# Fitting a nanobody to 3-dehydroquinate dehydratase

How can one binder satisfy charged side chains, nonpolar patches and the backbone of a β-strand at once? This site on bacterial 3-dehydroquinate dehydratase presents all three to a nanobody (VHH). Every structure and outcome here is computed, not measured.

Target sequence: MTKKAHILLLNGPNLNLLGTREPEKYGHTTLTDIVNRLAGEAERLGVDFSHFQSNAEHALIDAVHQARGAVDFILINPAAFTHTSVALRDALLAVSIPFIEIHLSNVHAREPFRHHSYLSDIAVGVICGLGADGYDFALQAAVRRLQ

Starting nanobody: QVQLVETGGGLVQPGGSLRLSCTASGFTFDIYTMRWVRQAPGKGLEWLSGITGNGDITTYADSVKGRFTISRDNAKNTLYLQMNSLQPDDTAVYFCAAQPVLITPSSGTLNFGAYWGQGTQVTVSS

Predicted structure:
Amino acid sequence: MTKKAHILLLNGPNLNLLGTREPEKYGHTTLTDIVNRLAGEAERLGVDFSHFQSNAEHALIDAVHQARGAVDFILINPAAFTHTSVALRDALLAVSIPFIEIHLSNVHAREPFRHHSYLSDIAVGVICGLGADGYDFALQAAVRRLQ
Amino acid sequence: QVQLVETGGGLVQPGGSLRLSCTASGFTFDIYTMRWVRQAPGKGLEWLSGITGNGDITTYADSVKGRFTISRDNAKNTLYLQMNSLQPDDTAVYFCAAQPVLITPSSGTLNFGAYWGQGTQVTVSS
Repeated sequence: MTKKAHILLLNGPNLNLLGTREPEKYGHTTLTDIVNRLAGEAERLGVDFSHFQSNAEHALIDAVHQARGAVDFILINPAAFTHTSVALRDALLAVSIPFIEIHLSNVHAREPFRHHSYLSDIAVGVICGLGADGYDFALQAAVRRLQ
Repeated sequence: QVQLVETGGGLVQPGGSLRLSCTASGFTFDIYTMRWVRQAPGKGLEWLSGITGNGDITTYADSVKGRFTISRDNAKNTLYLQMNSLQPDDTAVYFCAAQPVLITPSSGTLNFGAYWGQGTQVTVSS
């Protein structure tokens, strides 16, 4: 009743360029557009919301560590680190915060090296192939699970 | 240092109006979700309203919807609450709060907590 749940959105490398690069593939929605929209929806849903993006693996790992004790649910688009980062996987395991893995594209319809994720088997769920809307669906799912 | 300073509280008769201001310093105001929260005597905190960093989305608790309006002027680093049709049960200390949405590390440490002002008293009585 008195304390709101806190949801943290993490975005990995190159997602800061969303909306300007390959718009026919990823659309024209910028990362700022997504974050502002989710912040507004979080207000409507009665939860706290914050966001961090980095191209640096260590920065994402440190954000996961510092979320311990402060964050109740993580939404993460790990970008390329999906396919390469045991360290990010281990960080998420260590803090034991539930998370949903997000991809804008359908990674299963792309190059073979995108078919494997170091995170998917420990995630609450995976949303892929739904573009920017995947973030909105992930937020709604997280809020429902925190009720 | 982060500071939020509320002003504009006071005594007002039932049915009256009052406009609160919250002036912010020490952070990049336009990327924070801002909120108004009140605490009536002997009661817990009650969230009233929120507004996104760019001001495009506003939200209201049912208890104040239609009577209160949240707004922000990012050029002045100021958050506002216009309160109309005030009633005695609106008597409370009113706080502004800033929720960081875009977290940037300062000295390698992230801050997930909200910043709070000191509050301003609003009293509605005859």

Numbering is sequential along each chain, with no antibody scheme. Each design in this ranked series is made from and compared with the reference, the best design so far. Residues are the binder's unless marked as the target's.

## 1. T59S/F112M

Problem: Does the T59S/F112M design gain or lose affinity for the target?

Solution: It is predicted to lose a great deal. In the reference, T59 in CDR2 rests against target E43 and R44, while F112 in CDR3 sits among target L8, Q66, A67, A70 and V71. Serine drops a methyl group, and methionine gives up a flat ring that plausibly suits this mostly nonpolar patch. No reliable binding mode emerges, and neither edit can be blamed alone.

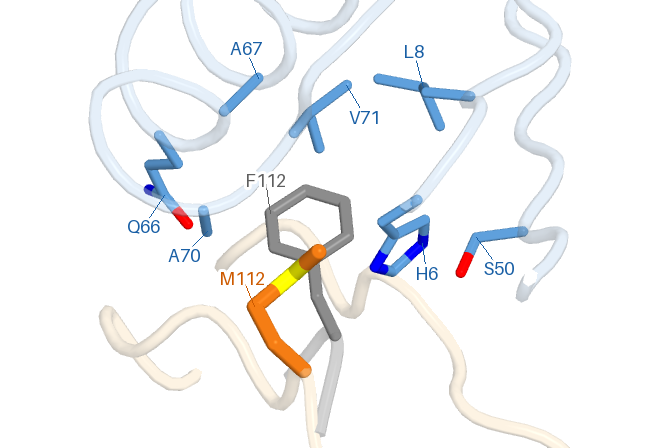
F112M, with the old side chain gray, the new one orange, and target residues including L8, A67, A70 and V71 blue. The close-ups each come from a single predicted structure, whose polar contacts are dashed; the text follows the consensus of the predictions, so the two can differ.

## 2. L102S/F112N

Problem: Where does L102S/F112N land relative to the reference?

Solution: Far below it in predicted binding. L102 in CDR3 only grazes target H51, whereas F112 covers the patch around target L8 and V71. Burying a polar amide there is probably costly, but the edits come together and the modelled complex is too uncertain to separate them.

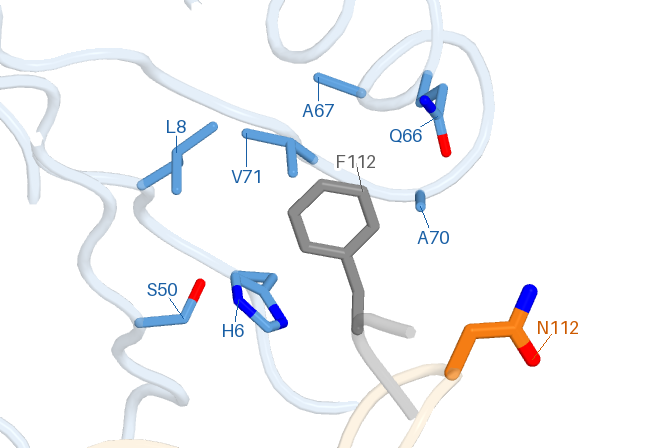
F112N laid onto the reference pose, near target L8, Q66, A70 and V71.

## 3. T59W

Problem: How does T59W affect the thermodynamic favorability of binding?

Solution: It is predicted to go down sharply. Threonine fits compactly against target helix residues E43 and R44, where an indole may simply be too large. That is an inference, since the design cannot be placed with confidence.

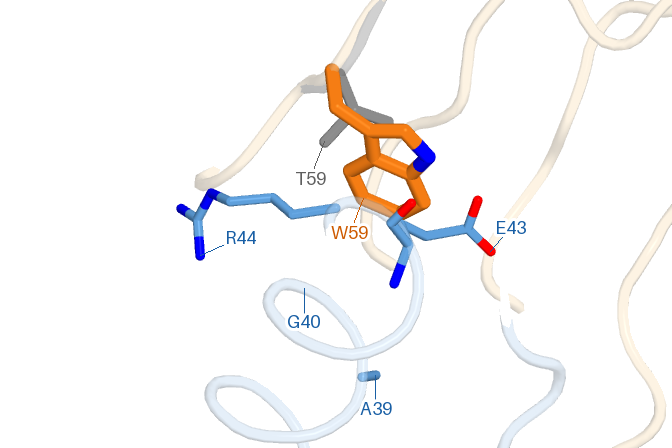
T59W laid onto the reference pose, near target G40, E43 and R44.

## 4. L110N

Problem: Would L110N bind more weakly than the reference, or more strongly?

Solution: Much more weakly, by prediction. L110 in CDR3 lies against target F52, A63 and Q66, and its backbone hydrogen-bonds to that glutamine. Asparagine is similar in size but polar, and yields no dependable complex. The phenyl and methyl groups here likely need a hydrocarbon partner.

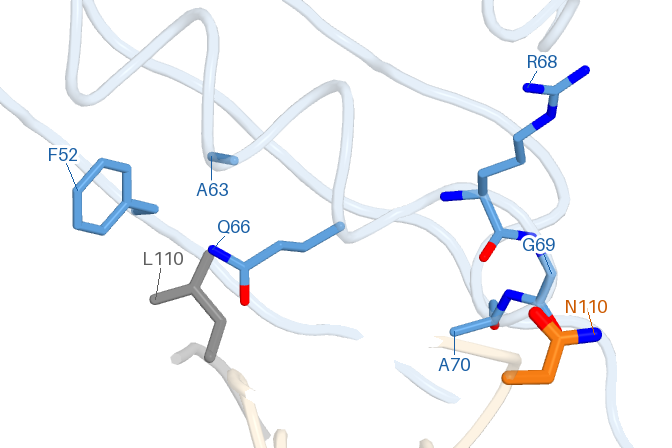
L110N overlaid on the reference pose, with target F52, A63 and Q66.

## 5. T109D

Problem: Would T109D outcompete the reference for the target?

Solution: No, it is expected to lose badly. T109 in CDR3 merely brushes target Q66, and the design has no trustworthy placement, so contacts do not explain the loss. A new negative charge might disturb the loop between G108 and L110, whose backbones both hydrogen-bond to target Q66.

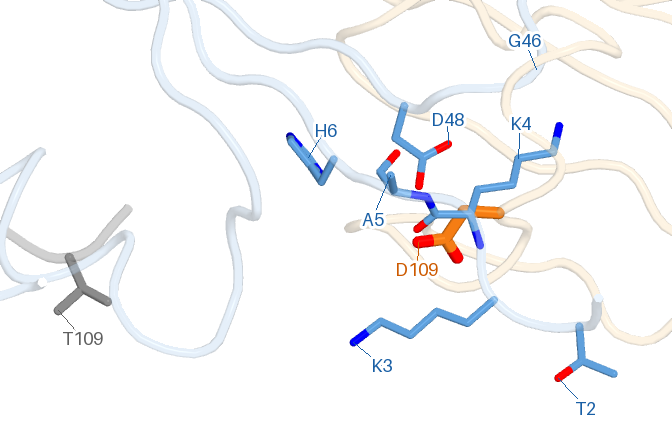
T109D overlaid on the reference pose, with target K3, K4, H6 and D48.

## 6. T52Q/P100W

Problem: Is T52Q/P100W bad news for binding?

Solution: Yes, the prediction is very bad news. T52 in CDR2 touches target A39, and P100 in CDR3 skims target F49 and S50. Both edits add bulk, and removing proline also loosens the backbone. Either effect could matter, but there is no credible complex to inspect.

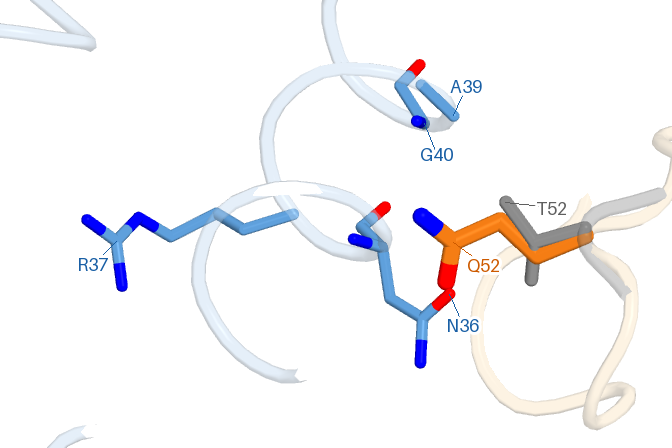
T52Q laid onto the reference pose, near target N36, A39 and G40.

## 7. R35G

Problem: Does the R35G design gain or lose affinity?

Solution: It loses heavily in predicted affinity. R35 in CDR1 forms salt bridges with target E43 and D48, despite lying near the like-charged target K4. Glycine removes attraction and repulsion together and leaves no convincing binding mode, suggesting that the salt bridges outweigh the repulsion.

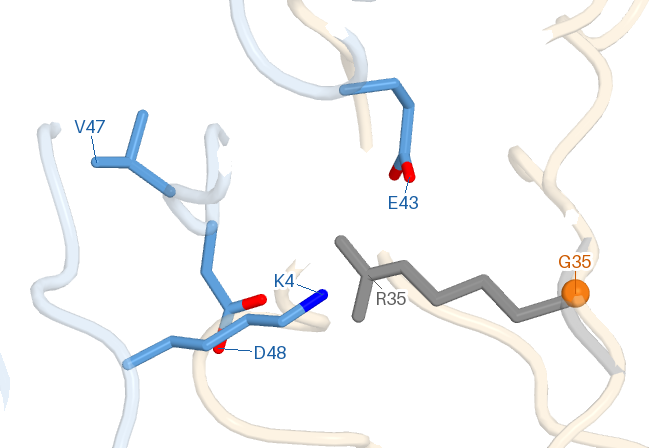
R35G laid onto the reference pose, near target K4, E43 and D48.

## 8. I103L

Problem: Where does I103L land relative to the reference?

Solution: Far above it in predicted binding, and it becomes the reference. I103 in CDR3 makes a backbone-to-backbone hydrogen bond with target strand residue H51. Leucine keeps that bond and adds packing against target S50 and H51, although L110 stops packing against target Q66. Moving the branch point one carbon outward apparently lets a side chain of the same size fit the strand better.

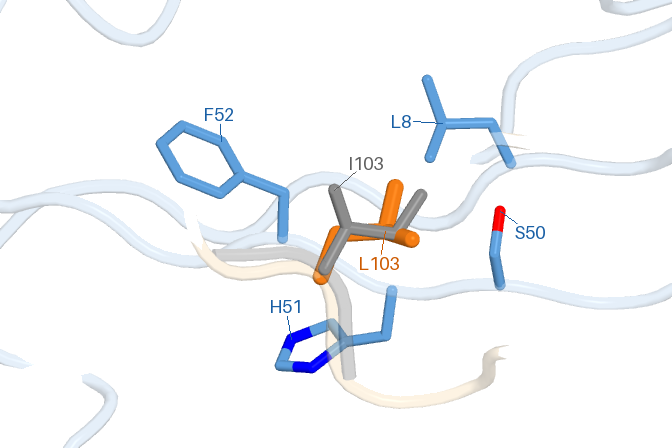
I103L beside target L8, S50, H51 and F52.

## 9. G50L

Problem: How does G50L affect the favorability of binding?

Solution: The computed favorability falls steeply. G50 in CDR2 makes only glancing contact with target E43, a salt-bridge partner of binder R35. Leucine may crowd that pairing or the binder's own neighboring residues, though the complex is too uncertain to show this.

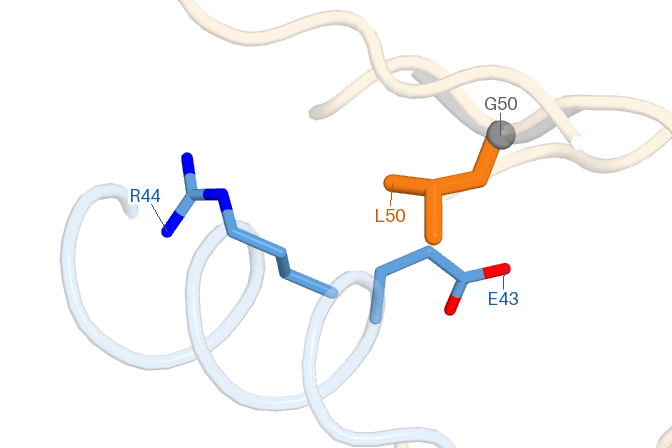
G50L overlaid on the reference pose, with target E43 and R44.

## 10. N54H/G108F

Problem: Would N54H/G108F bind more weakly than the reference, or more strongly?

Solution: Much more weakly, as modelled. Position 54 in CDR2 grazes target N36 before and after. In CDR3, G108 loses its backbone hydrogen bond to target Q66, and the phenylalanine finds no lasting partner. Added packing by W47, L103 and L110, on target E43, F52 and Q66 respectively, does not compensate. Glycine may permit a necessary loop shape, but G108F is not tested alone.

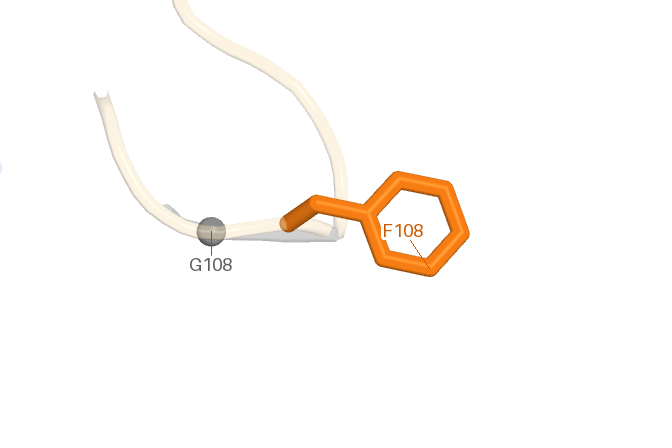
G108F, with no target residue close enough to be drawn.

## 11. T33L

Problem: Would T33L outcompete the reference?

Solution: Yes, it is predicted to, and T33L joins I103L in the reference. T33 in CDR1 contacts target E43, while leucine also reaches target A39, one helical turn away. Framework W47 gains contact with target E43 too. The longer nonpolar side chain plausibly covers this helix face better.

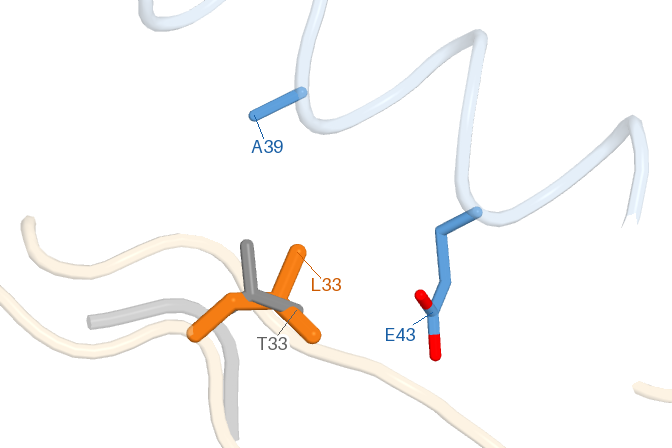
T33L beside target A39 and E43.

## 12. G50K

Problem: Is G50K bad news for binding?

Solution: Yes, predicted binding is far worse. Lysine could in principle pair with target E43, which G50 scarcely reaches, yet no reliable complex results. Since both leucine and lysine fare badly here, lack of room is the likelier explanation.

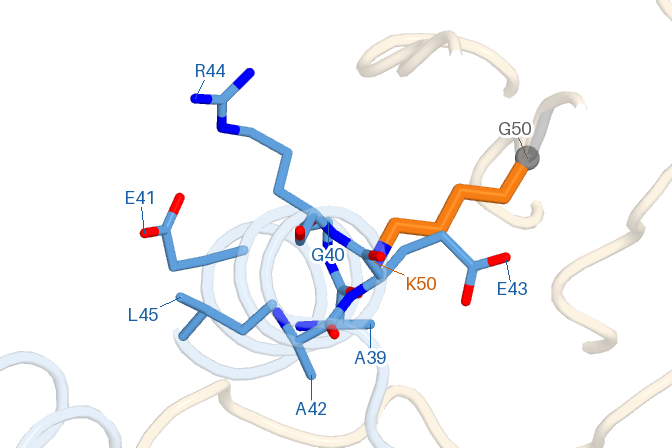
G50K laid onto the reference pose, near target G40, E43 and R44.

## 13. P100V/V101I

Problem: Does P100V/V101I gain or lose affinity?

Solution: It loses a great deal of predicted affinity. V101 in CDR3 nestles against target A39 and F49 and pairs its backbone with target H51. Isoleucine instead leans on target S50 and H51 without that hydrogen bond, and V100 loses proline's faint contacts. T59 regains contact with target E43, but Q99, L102 and L103 part from target D48, V35 and S50 respectively. The loop seems to shift on the strand, through either edit or both.

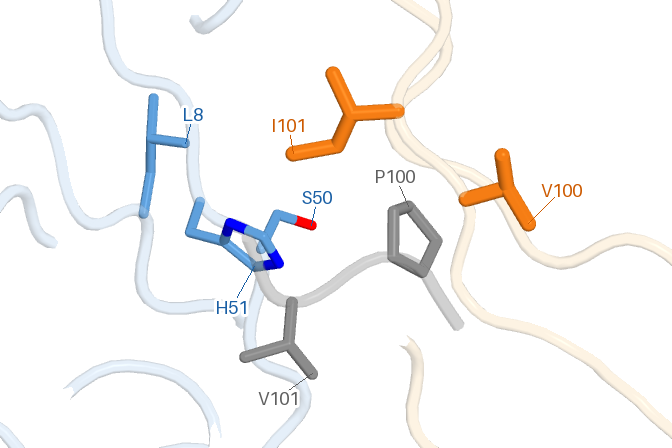
P100V/V101I near target L8, S50 and H51, with the old binder laid onto the new pose.

## 14. D30S/I31N

Problem: Where does D30S/I31N land relative to the reference?

Solution: Above it in predicted binding, and both edits are carried forward. Neither CDR1 position holds a steady contact with the target, before or after. Elsewhere, T59 picks up target E43 and L103 picks up target F52, but each contact also appears in a losing design, so they explain little. Replacing a charge and a hydrophobic group with neutral polar ones may help the loop indirectly.

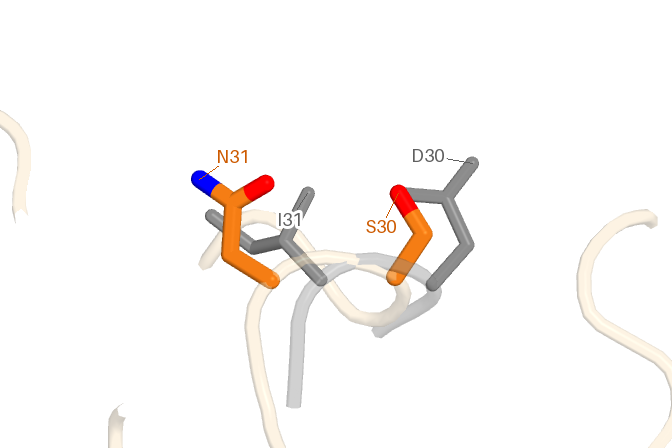
D30S/I31N, with no target residue close enough to be drawn.

## 15. T59M/L103Y

Problem: How does T59M/L103Y affect the favorability of binding?

Solution: It is predicted to drop greatly. Methionine keeps threonine's contacts with target E43 and R44 and adds target G40. Tyrosine retains the backbone bond to target H51 and packing against target S50 and F52, but no longer packs against the histidine. P105 also loses target F52. The larger ring may displace CDR3, though T59M could share the blame.

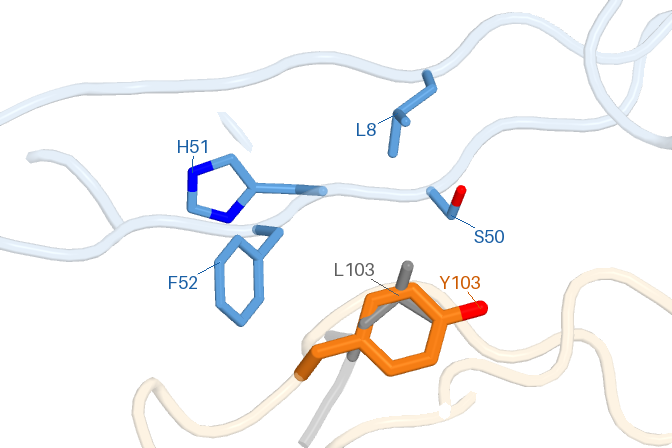
L103Y beside target L8, S50, H51 and F52.

## What does this target want from a binder?

The best overall is design 14, which carries D30S/I31N/T33L/I103L. It is predicted to bind far better than the start, with a confidently modelled interface.

Final nanobody: QVQLVETGGGLVQPGGSLRLSCTASGFTFSNYLMRWVRQAPGKGLEWLSGITGNGDITTYADSVKGRFTISRDNAKNTLYLQMNSLQPDDTAVYFCAAQPVLLTPSSGTLNFGAYWGQGTQVTVSS

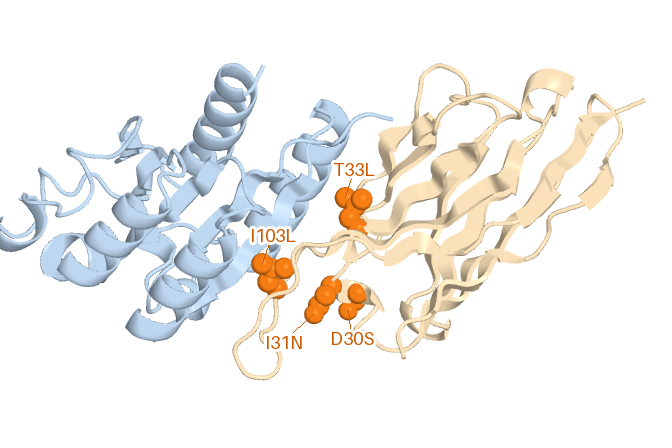
The final complex, with the target pale blue, the binder pale orange, and side chains that differ from the start as orange spheres.

The predictions favor a CDR3 that pairs with the target strand, through backbone hydrogen bonds from V101 and L103 to target H51. Leucine is strongly preferred to isoleucine at 103. Nonpolar side chains carry the adjoining surface: L110 against target F52 and A63, and F112 in the patch around target L8, A67 and V71, although the case for F112 rests on paired edits.

Toward the target helix, they favor arginine at 35 to bridge target E43 and strand residue D48, leucine at 33, compact threonine at 59 and glycine at 50. Away from direct contact, the neutral polar pair S30/N31 is preferred.

They disfavor removing the arginine, large side chains at 50 or 59, aspartate at 109 and asparagine at 110. Paired edits also suggest caution in replacing P100, V101 or G108, or in enlarging T52 or L103.